A methionine in a loop of the target is the most distinctive residue of this site, since both of the starting binder's interface helices converge on it. The target is the nucleoid-associated protein CMP77_07365 from Flavobacterium sp., and the binder is a 78-residue miniprotein. All structures and binding effects here are computational predictions, not measurements.

Target sequence: MFGDIMGMMGKIKETQQKIEETKKRLDTVLVDEQSNDGLLKITLTANRQVKAITVDDSLLEDKEQLEDYLIMVMNKALDKASAVNEAELGAVAKEGMPNIPGLDMFS

Starting binder: PSYLDEAAIQLGRIMDGFKRRLESEEYPVNFDEWRELIKAIRELIELIEADPDVQISAYLRRKFAELERAYEERKRAS

Backbone model:
């Protein structure tokens, strides 16, 4: 008979669980970025939550300079956090789906 | 292409394979098992869409709707 369906469902459920566990773990994975001169530092989680911002006192003297630094470093930090997030979640999702018997290679 | 986009495309191909099983050759179908499989697929789609690209979400929803339709048509014919 075809116990394949229960096996496939089991694989899908296992992948769901691994994705959920990975999403939770990524809340504790930190990424750090900084300006080239080190005057602004930002820490995010891999789920793109801001954990820390450290601003050197010299940046407080020029509001527009601080704003430009914030935009630049935050975007860089978000890109880094997103790359980690995507690599981890995508790998788990992709790795968990292969081996379904009878898939048509031409679809 | 991101890893999530690749995973979504792969899931779409998996759903196409399940759809073809329901539509073409006369495989035995346990409708309770298939219902649970379809539910599990829906839940996986929701997890993948948690941070969605709009185009990938529409793709997955279309493929899932096709699979559900094939299931219901097979069940009605049984």
């Amino acid at each position: 008979m075809f116990g394949d369906i229960m096996g496939m469902m089991g694989k899908i459920k296992e992948t769901q669980q691994k994705i959920e566990e990975t999403k939770k773990r990524l809340d504790t994975v930190l990424v750090d970025e900084q300006s080239n001169d080190g005057l602004l530092k930002i820490t995010l989680t891999a789920n793109r939550q801001v954990k820390a911002i450290t601003v050197d006192d010299s940046l407080l003297e020029d509001k527009e300079q601080l704003e430009d630094y914030l935009i630049m470093v935050m975007n860089k930090a978000l890109d880094k956090a997103s790359a980690v997030n995507e690599a981890e979640l995508g790998a788990v999702a992709k790795e968990g789906m292969p081996n379904i018997p009878g898939l048509d290679m031409f679809s | 292409p991101s890893y999530l986009d690749e995973a979504a495309i792969q899931l779409g191909r998996i759903m196409d394979g399940f759809k073809r099983r329901l539509e073409s050759e006369e495989y035995p179908v346990n409708f309770d098992e298939w219902r649970e499989l379809i539910k599990a697929i829906r839940e996986l789609i929701e997890l993948i869409e948690a941070d969605p690209d709009v185009q990938i979400s529409a793709y997955l929803r279309r493929k899932f709707a096709e699979l559900e339709r094939a299931y219901e048509e097979r069940k009605r014919a049984s």

Each variant is built on, and compared with, the best design so far, called the incumbent. Replacements are always in the binder and come in pairs, so their separate effects can only be inferred.

## Variant 1: positions 11 and 44

The replacements are L to M at position 11 and L to H at position 44. Both leucines pack against target M97, and L44 also meets target I12. The predicted interaction loses strength, and the starting design stays. No reliable pose emerges, although a polar histidine plausibly suits this hydrophobic patch poorly.

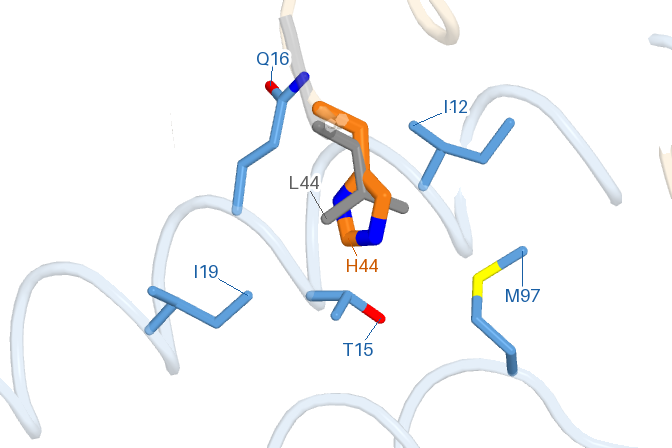
L to H at position 44 near target I12 and M97, with the old side chain gray, the new one orange and target residues blue. Throughout, dashed lines are the polar contacts of just the one model drawn; a bond that most other predictions lack is treated as absent in the text.

## Variant 2: positions 3 and 18

This variant has Y to K at position 3 and F to L at position 18, both in helix 1. Y3 lies on target A87 and G90, with a backbone hydrogen bond to E86; F18 touches target M8. The result is a tighter predicted binder and becomes the incumbent. K3 lies along target G90, A91 and K94, while L18 only grazes target I5. These contacts do not readily explain the gain.

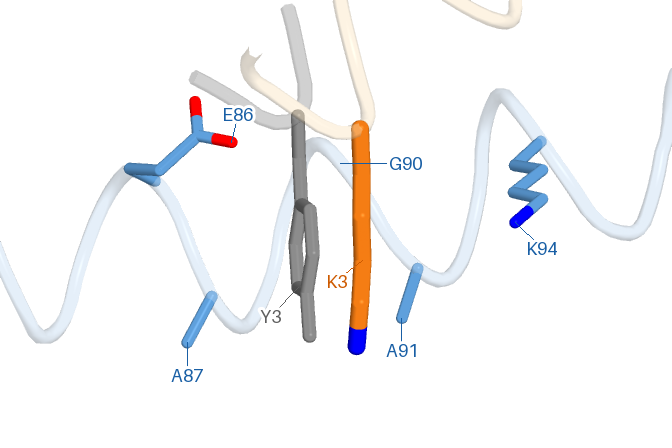
Y to K at position 3, with target E86, A87, G90, A91 and K94.

## Variant 3: positions 14 and 21

Helix 1 next receives I to V at position 14 and R to M at position 21. I14 contacts target M8 and P98, and R21 rests on target F106. Predicted affinity improves, and both replacements are kept. V14 adds target I100 and P101 to its partners, and binder M21 and L18 also meet P101. A smaller side chain and an uncharged one may together let this hydrophobic loop settle closer.

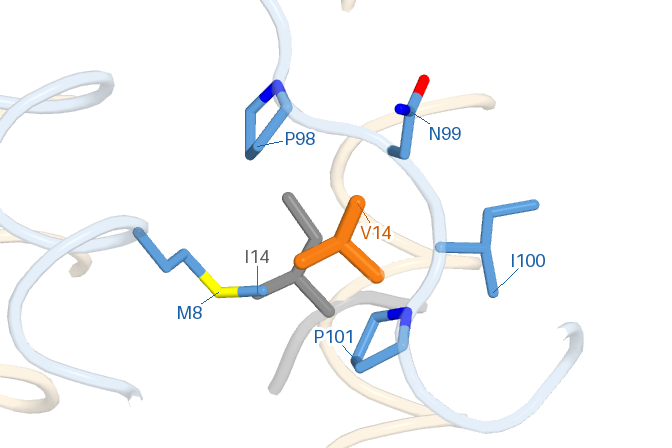
I to V at position 14, with target M8 and P98 to P101.

## Variant 4: positions 4 and 43

The pair is L to H at position 4 and E to T at position 43. L4 packs on target E86 and G90 and hydrogen-bonds to E86 through its backbone; E43 brushes target Q16. Relative to the incumbent, predicted binding is far worse. H4 only skims target K94, and T43 has no stable partner. Losing the leucine that lies against the target helix is the likelier cause.

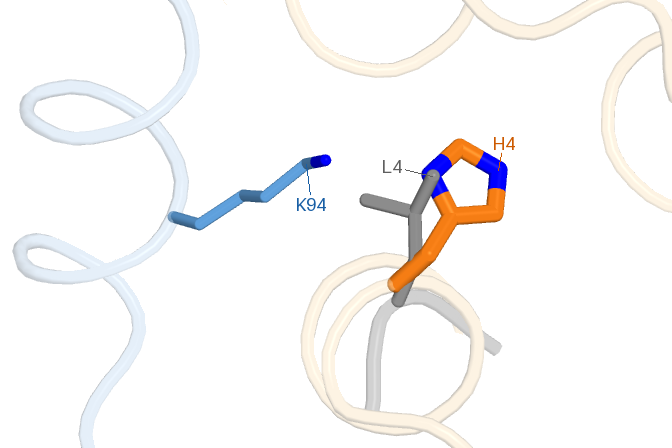
L to H at position 4 near target K94, with the old binder laid onto the new pose.

## Variant 5: positions 14 and 21

Here the replacements are V to T at position 14 and M to F at position 21. V14 sits among target M8, P98, I100 and P101, and M21 touches P101. They are expected to weaken the complex. T14 hydrogen-bonds to the backbone of target P98 but keeps only that partner, and F21 shifts to target F106. Binder Q10 and R13 lose target I100, suggesting that the new bond cannot repay the lost hydrophobic packing.

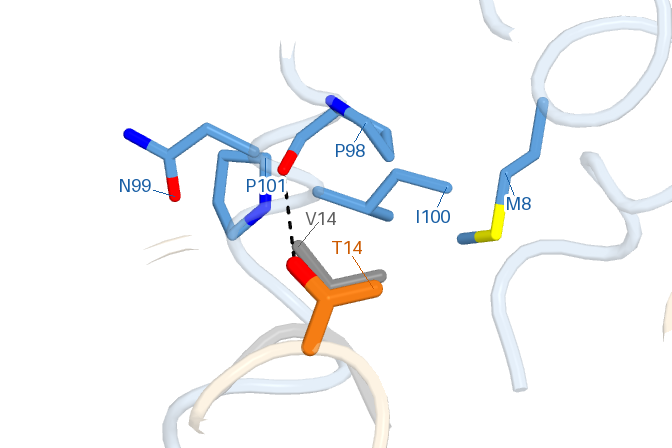
V to T at position 14, with target M8 and P98 to P101.

## Variant 6: positions 2 and 27

Two loops receive S to R at position 2 and Y to S at position 27. S2 hydrogen-bonds to target E86, and Y27 grazes target G3 and I5. The modelled interaction keeps its strength, so the incumbent stands. R2 packs on E86 without that bond, and S27 makes no lasting contact. Neither original side chain appears essential.

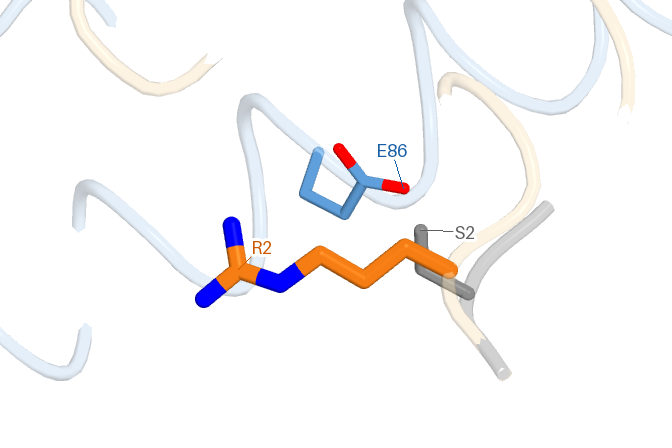
S to R at position 2, beside target E86.

## Variant 7: positions 14 and 27

This variant combines V to L at position 14, against target M8 and the P98 to P101 loop, with Y to Q at position 27, near target G3 and I5. It is a looser predicted binder. L14 loses target I100, while Q27 reaches target F2. Since position 27 tolerates serine, the shape of leucine is the more probable fault.

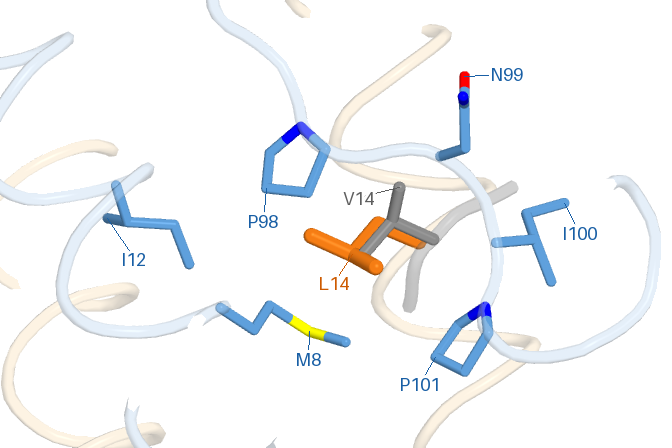
V to L at position 14, with target M8, I12 and P98 to P101.

## Variant 8: positions 21 and 41

The replacements are M to L at position 21, which touches target P101, and I to V at position 41, which touches target I12. Predicted affinity is retained, and the incumbent remains. L21 still packs on P101, whereas V41 scarcely reaches I12. Both positions seem to accept a similar aliphatic side chain.

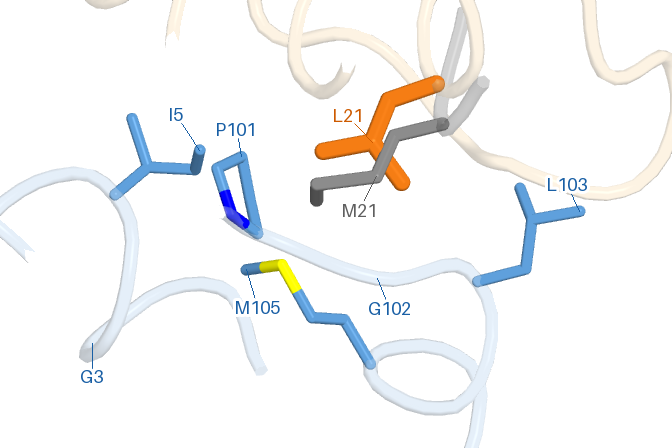
M to L at position 21, with target I5, P101, L103 and M105.

## Variant 9: positions 27 and 51

Next come Y to W at position 27, which skims target G3 and I5, and D to H at position 51, which forms a salt bridge with target R48. The variant is predicted to bind about as well as the incumbent and is not kept. W27 packs on target M1, and H51 hydrogen-bonds to target N85. The salt bridge thus appears replaceable.

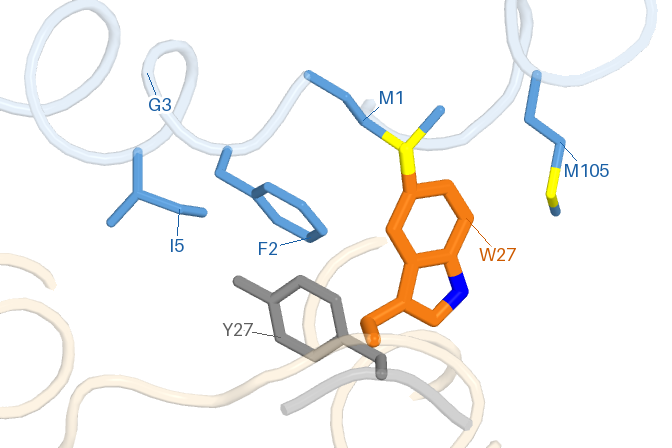
Y to W at position 27, with target M1, F2, G3, I5 and M105.

## Variant 10: positions 3 and 10

Helix 1 receives K to T at position 3 and Q to L at position 10. K3 lies on target G90 and A91; Q10 contacts target M97 and I100 and hydrogen-bonds to the P98 backbone. The complex is expected to be about as stable, leaving the incumbent in place. T3 adds target K94, and L10 keeps only M97. Binder S2 and L4 also lose their hydrogen bonds to target E86, so these polar links may contribute little.

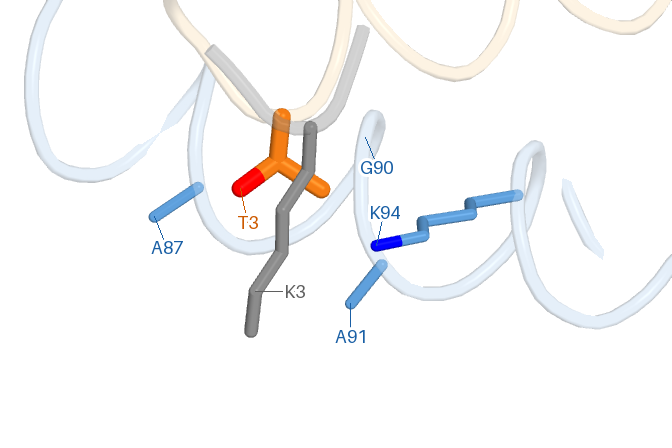
K to T at position 3, with target A87, G90, A91 and K94.

## Variant 11: positions 7 and 40

The pair is A to G at position 7 and A to P at position 40. A7 packs against target A93, K94 and M97; A40 touches target K13 and makes a backbone hydrogen bond to Q16. The computed interaction loses a great deal of strength. G7 hardly reaches its former partners, and P40 keeps K13 without the bond. Glycine and proline both destabilize helices, so either could be responsible.

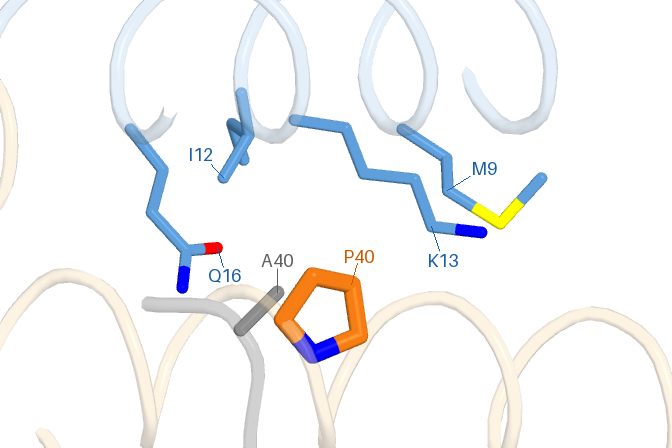
A to P at position 40, with target M9, I12, K13 and Q16.

## Variant 12: positions 18 and 27

This variant has L to V at position 18, between target M8 and P101, and Y to W at position 27, which lightly touches target G3 and I5. The model yields a looser binder. V18 keeps M8 but loses P101, and W27 has no steady partner. Tryptophan is tolerated in variant 9, which suggests that valine is too short here.

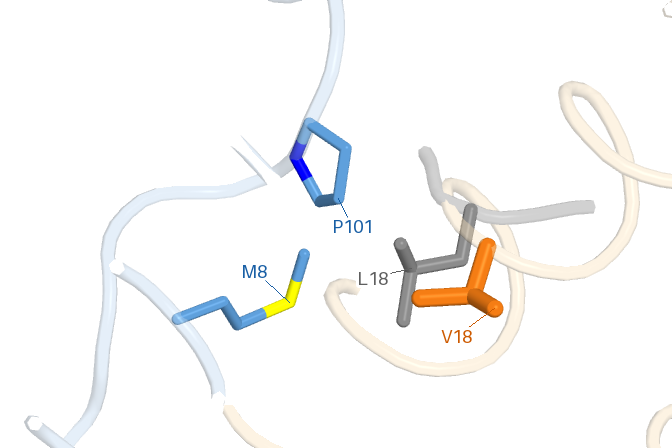
L to V at position 18, with target M8 and P101.

## Variant 13: positions 18 and 43

The replacements are L to Y at position 18, against target M8 and P101, and E to Q at position 43, which grazes target Q16. Predicted affinity diminishes. Both new residues keep the old contacts, but binder V14 loses target P101. The bulkier ring may push the loop away.

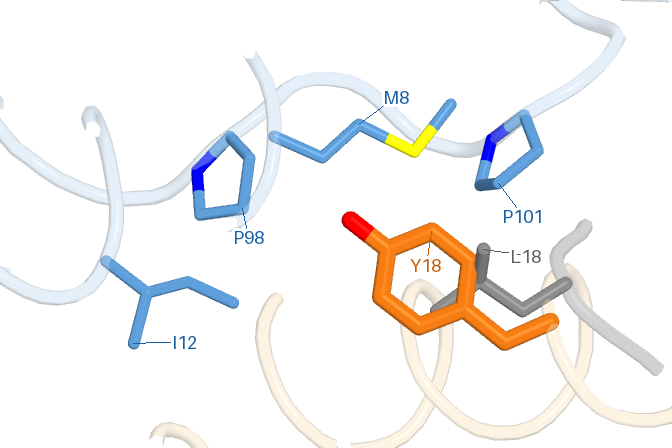
L to Y at position 18, with target M8, I12, P98 and P101.

## Variant 14: positions 43 and 49

Helix 2 receives E to K at position 43 and E to S at position 49. E43 brushes target Q16, and E49 has no stable target contact. Predicted binding is better, and this variant becomes the incumbent. K43 packs on Q16 and forms a salt bridge with target E20, while S49 stays clear. Reversing the charge near E20 is the likely benefit, although it is not tested alone.

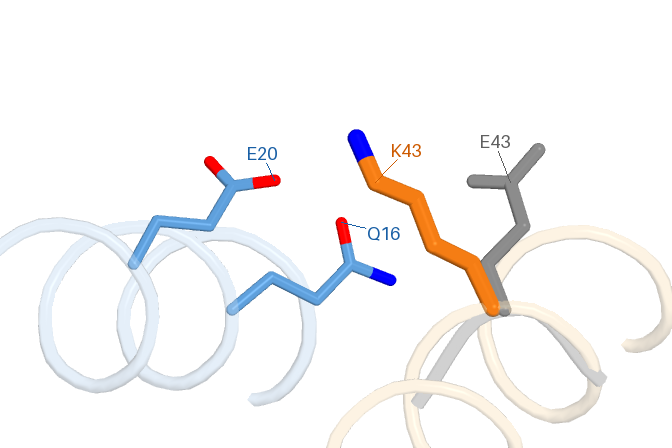
E to K at position 43, with target Q16 and E20.

## Variant 15: positions 14 and 37

Here V to L at position 14 accompanies L to V at position 37. V14 contacts target M8, P98, I100 and P101, and L37 covers target I5, M8 and M9. The pair is expected to weaken the complex. L14 loses P101, as does binder L18, and V37 loses M8. Leucine again seems to disturb the loop, and the shorter V37 may add to the cost.

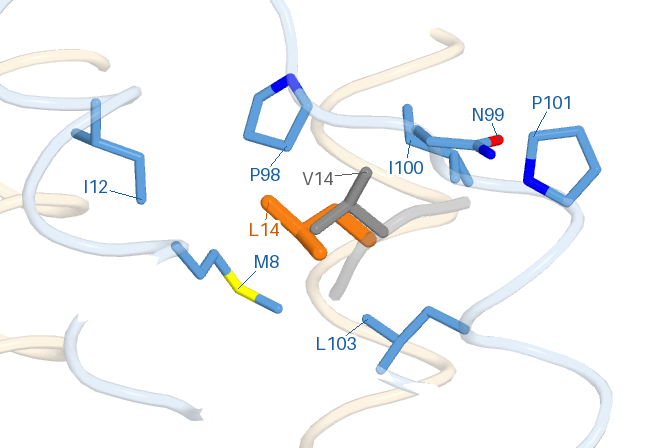
V to L at position 14, with target M8, I12, P98 to P101 and L103.

## Variant 16: positions 3 and 24

The pair is K to L at position 3, on target G90 and A91, and S to D at position 24, a loop residue without a steady partner. The predicted interaction holds its strength, and neither replacement is kept. L3 makes the same contacts and D24 gains none, so a positive charge at position 3 appears unnecessary.

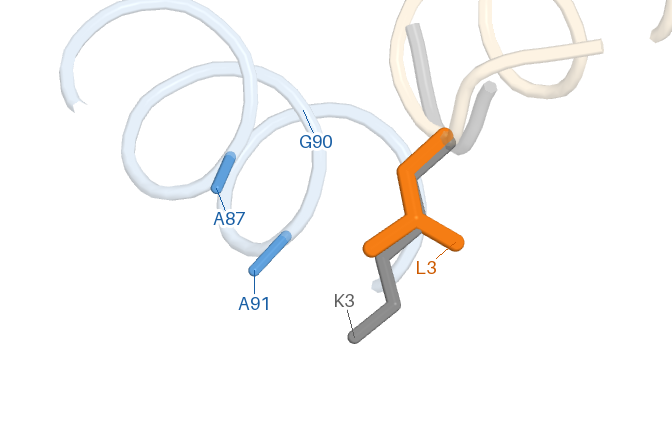
K to L at position 3, with target A87, G90 and A91.

## Variant 17: positions 44 and 47

This variant has L to M at position 44 and L to H at position 47. L44 packs on target I12, Q16 and M97; L47 meets target Q16 and E20, with a backbone hydrogen bond to K23. It is modelled as a looser binder. M44 adds target T15 and I19, and H47 hydrogen-bonds to E20, but binder K43 loses its salt bridge. Histidine may compete for E20, offsetting the broader packing.

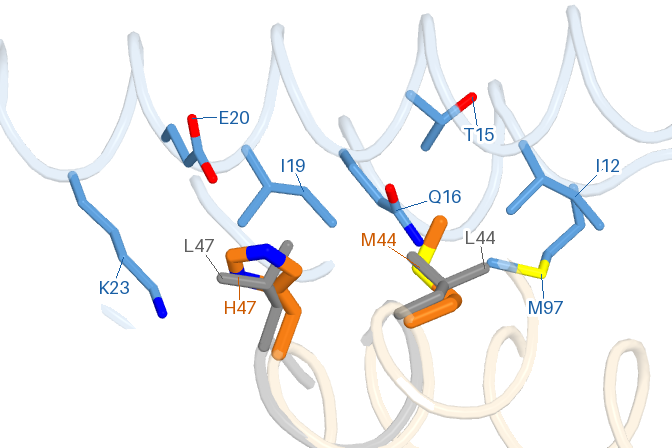
L to M at position 44 and L to H at position 47, with target I12, Q16, I19, E20 and M97.

## Variant 18: positions 6 and 27

The replacements are E to Q at position 6, against target K94, and Y to F at position 27, now against target M1. Computed affinity is about the same, and the incumbent stays. Q6 hydrogen-bonds to K94, and F27 only brushes M1. A neutral polar group apparently serves as well as the acid.

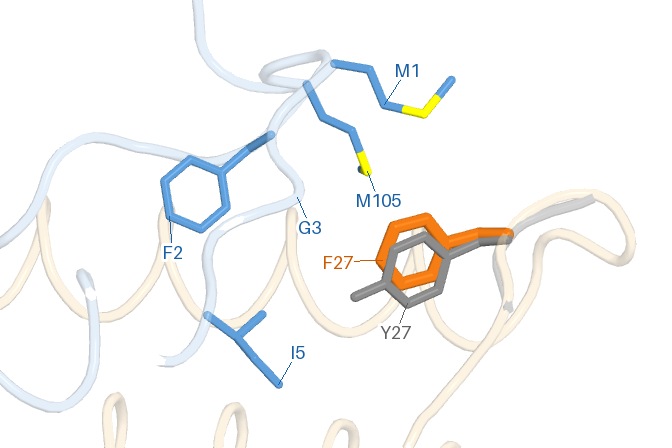
Y to F at position 27, with target M1, F2, G3, I5 and M105.

## Variant 19: positions 3 and 26

This variant pairs K to R at position 3, on target G90 and A91, with E to D at position 26, which skims target S107. Predicted binding matches that of the incumbent, which is retained. R3 adds target K94, and D26 loses its marginal contact, consistent with both positions being peripheral.

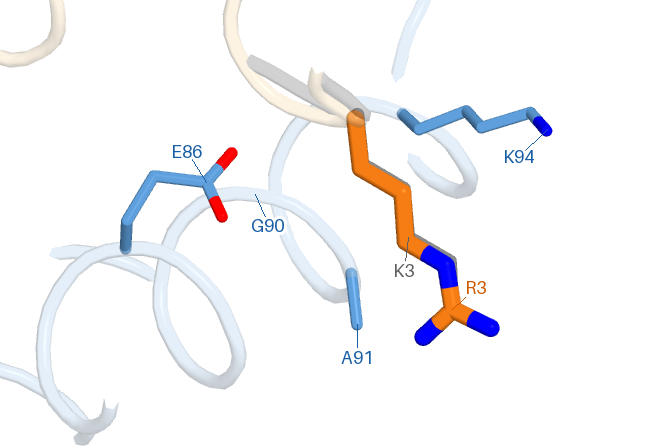
K to R at position 3, with target E86, G90, A91 and K94.

## What the target asks of a binder

The best design is variant 14, which carries K3, V14, L18, M21, K43 and S49. Its modelled interface is confident, and it is predicted to bind far better than the starting design.

Final binder: PSKLDEAAIQLGRVMDGLKRMLESEEYPVNFDEWRELIKAIRKLIELISADPDVQISAYLRRKFAELERAYEERKRAS

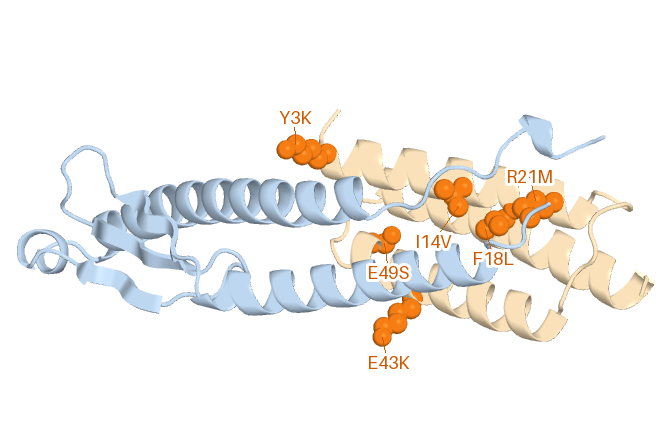
The final complex, with the target pale blue, the binder pale orange and side chains that differ from the start as orange spheres.

The predictions favor a closely fitted aliphatic surface. Binder V14, L18 and methionine or leucine at position 21 meet the target loop around P101, while L11 and L44 flank target M97 and L37 covers target I5, M8 and M9. Binder L4 and A7 lie against the target helix bearing G90 and A93. At the polar edge, lysine at position 43 is favored opposite target E20, with leucine kept at position 47. Binder positions 2, 3, 6, 27 and 51 are comparatively permissive.

Bearing in mind that replacements come in pairs, the predictions disfavor threonine or leucine at position 14, valine or tyrosine at 18, valine at 37, histidine in place of the interface leucines, and glycine or proline within the helices.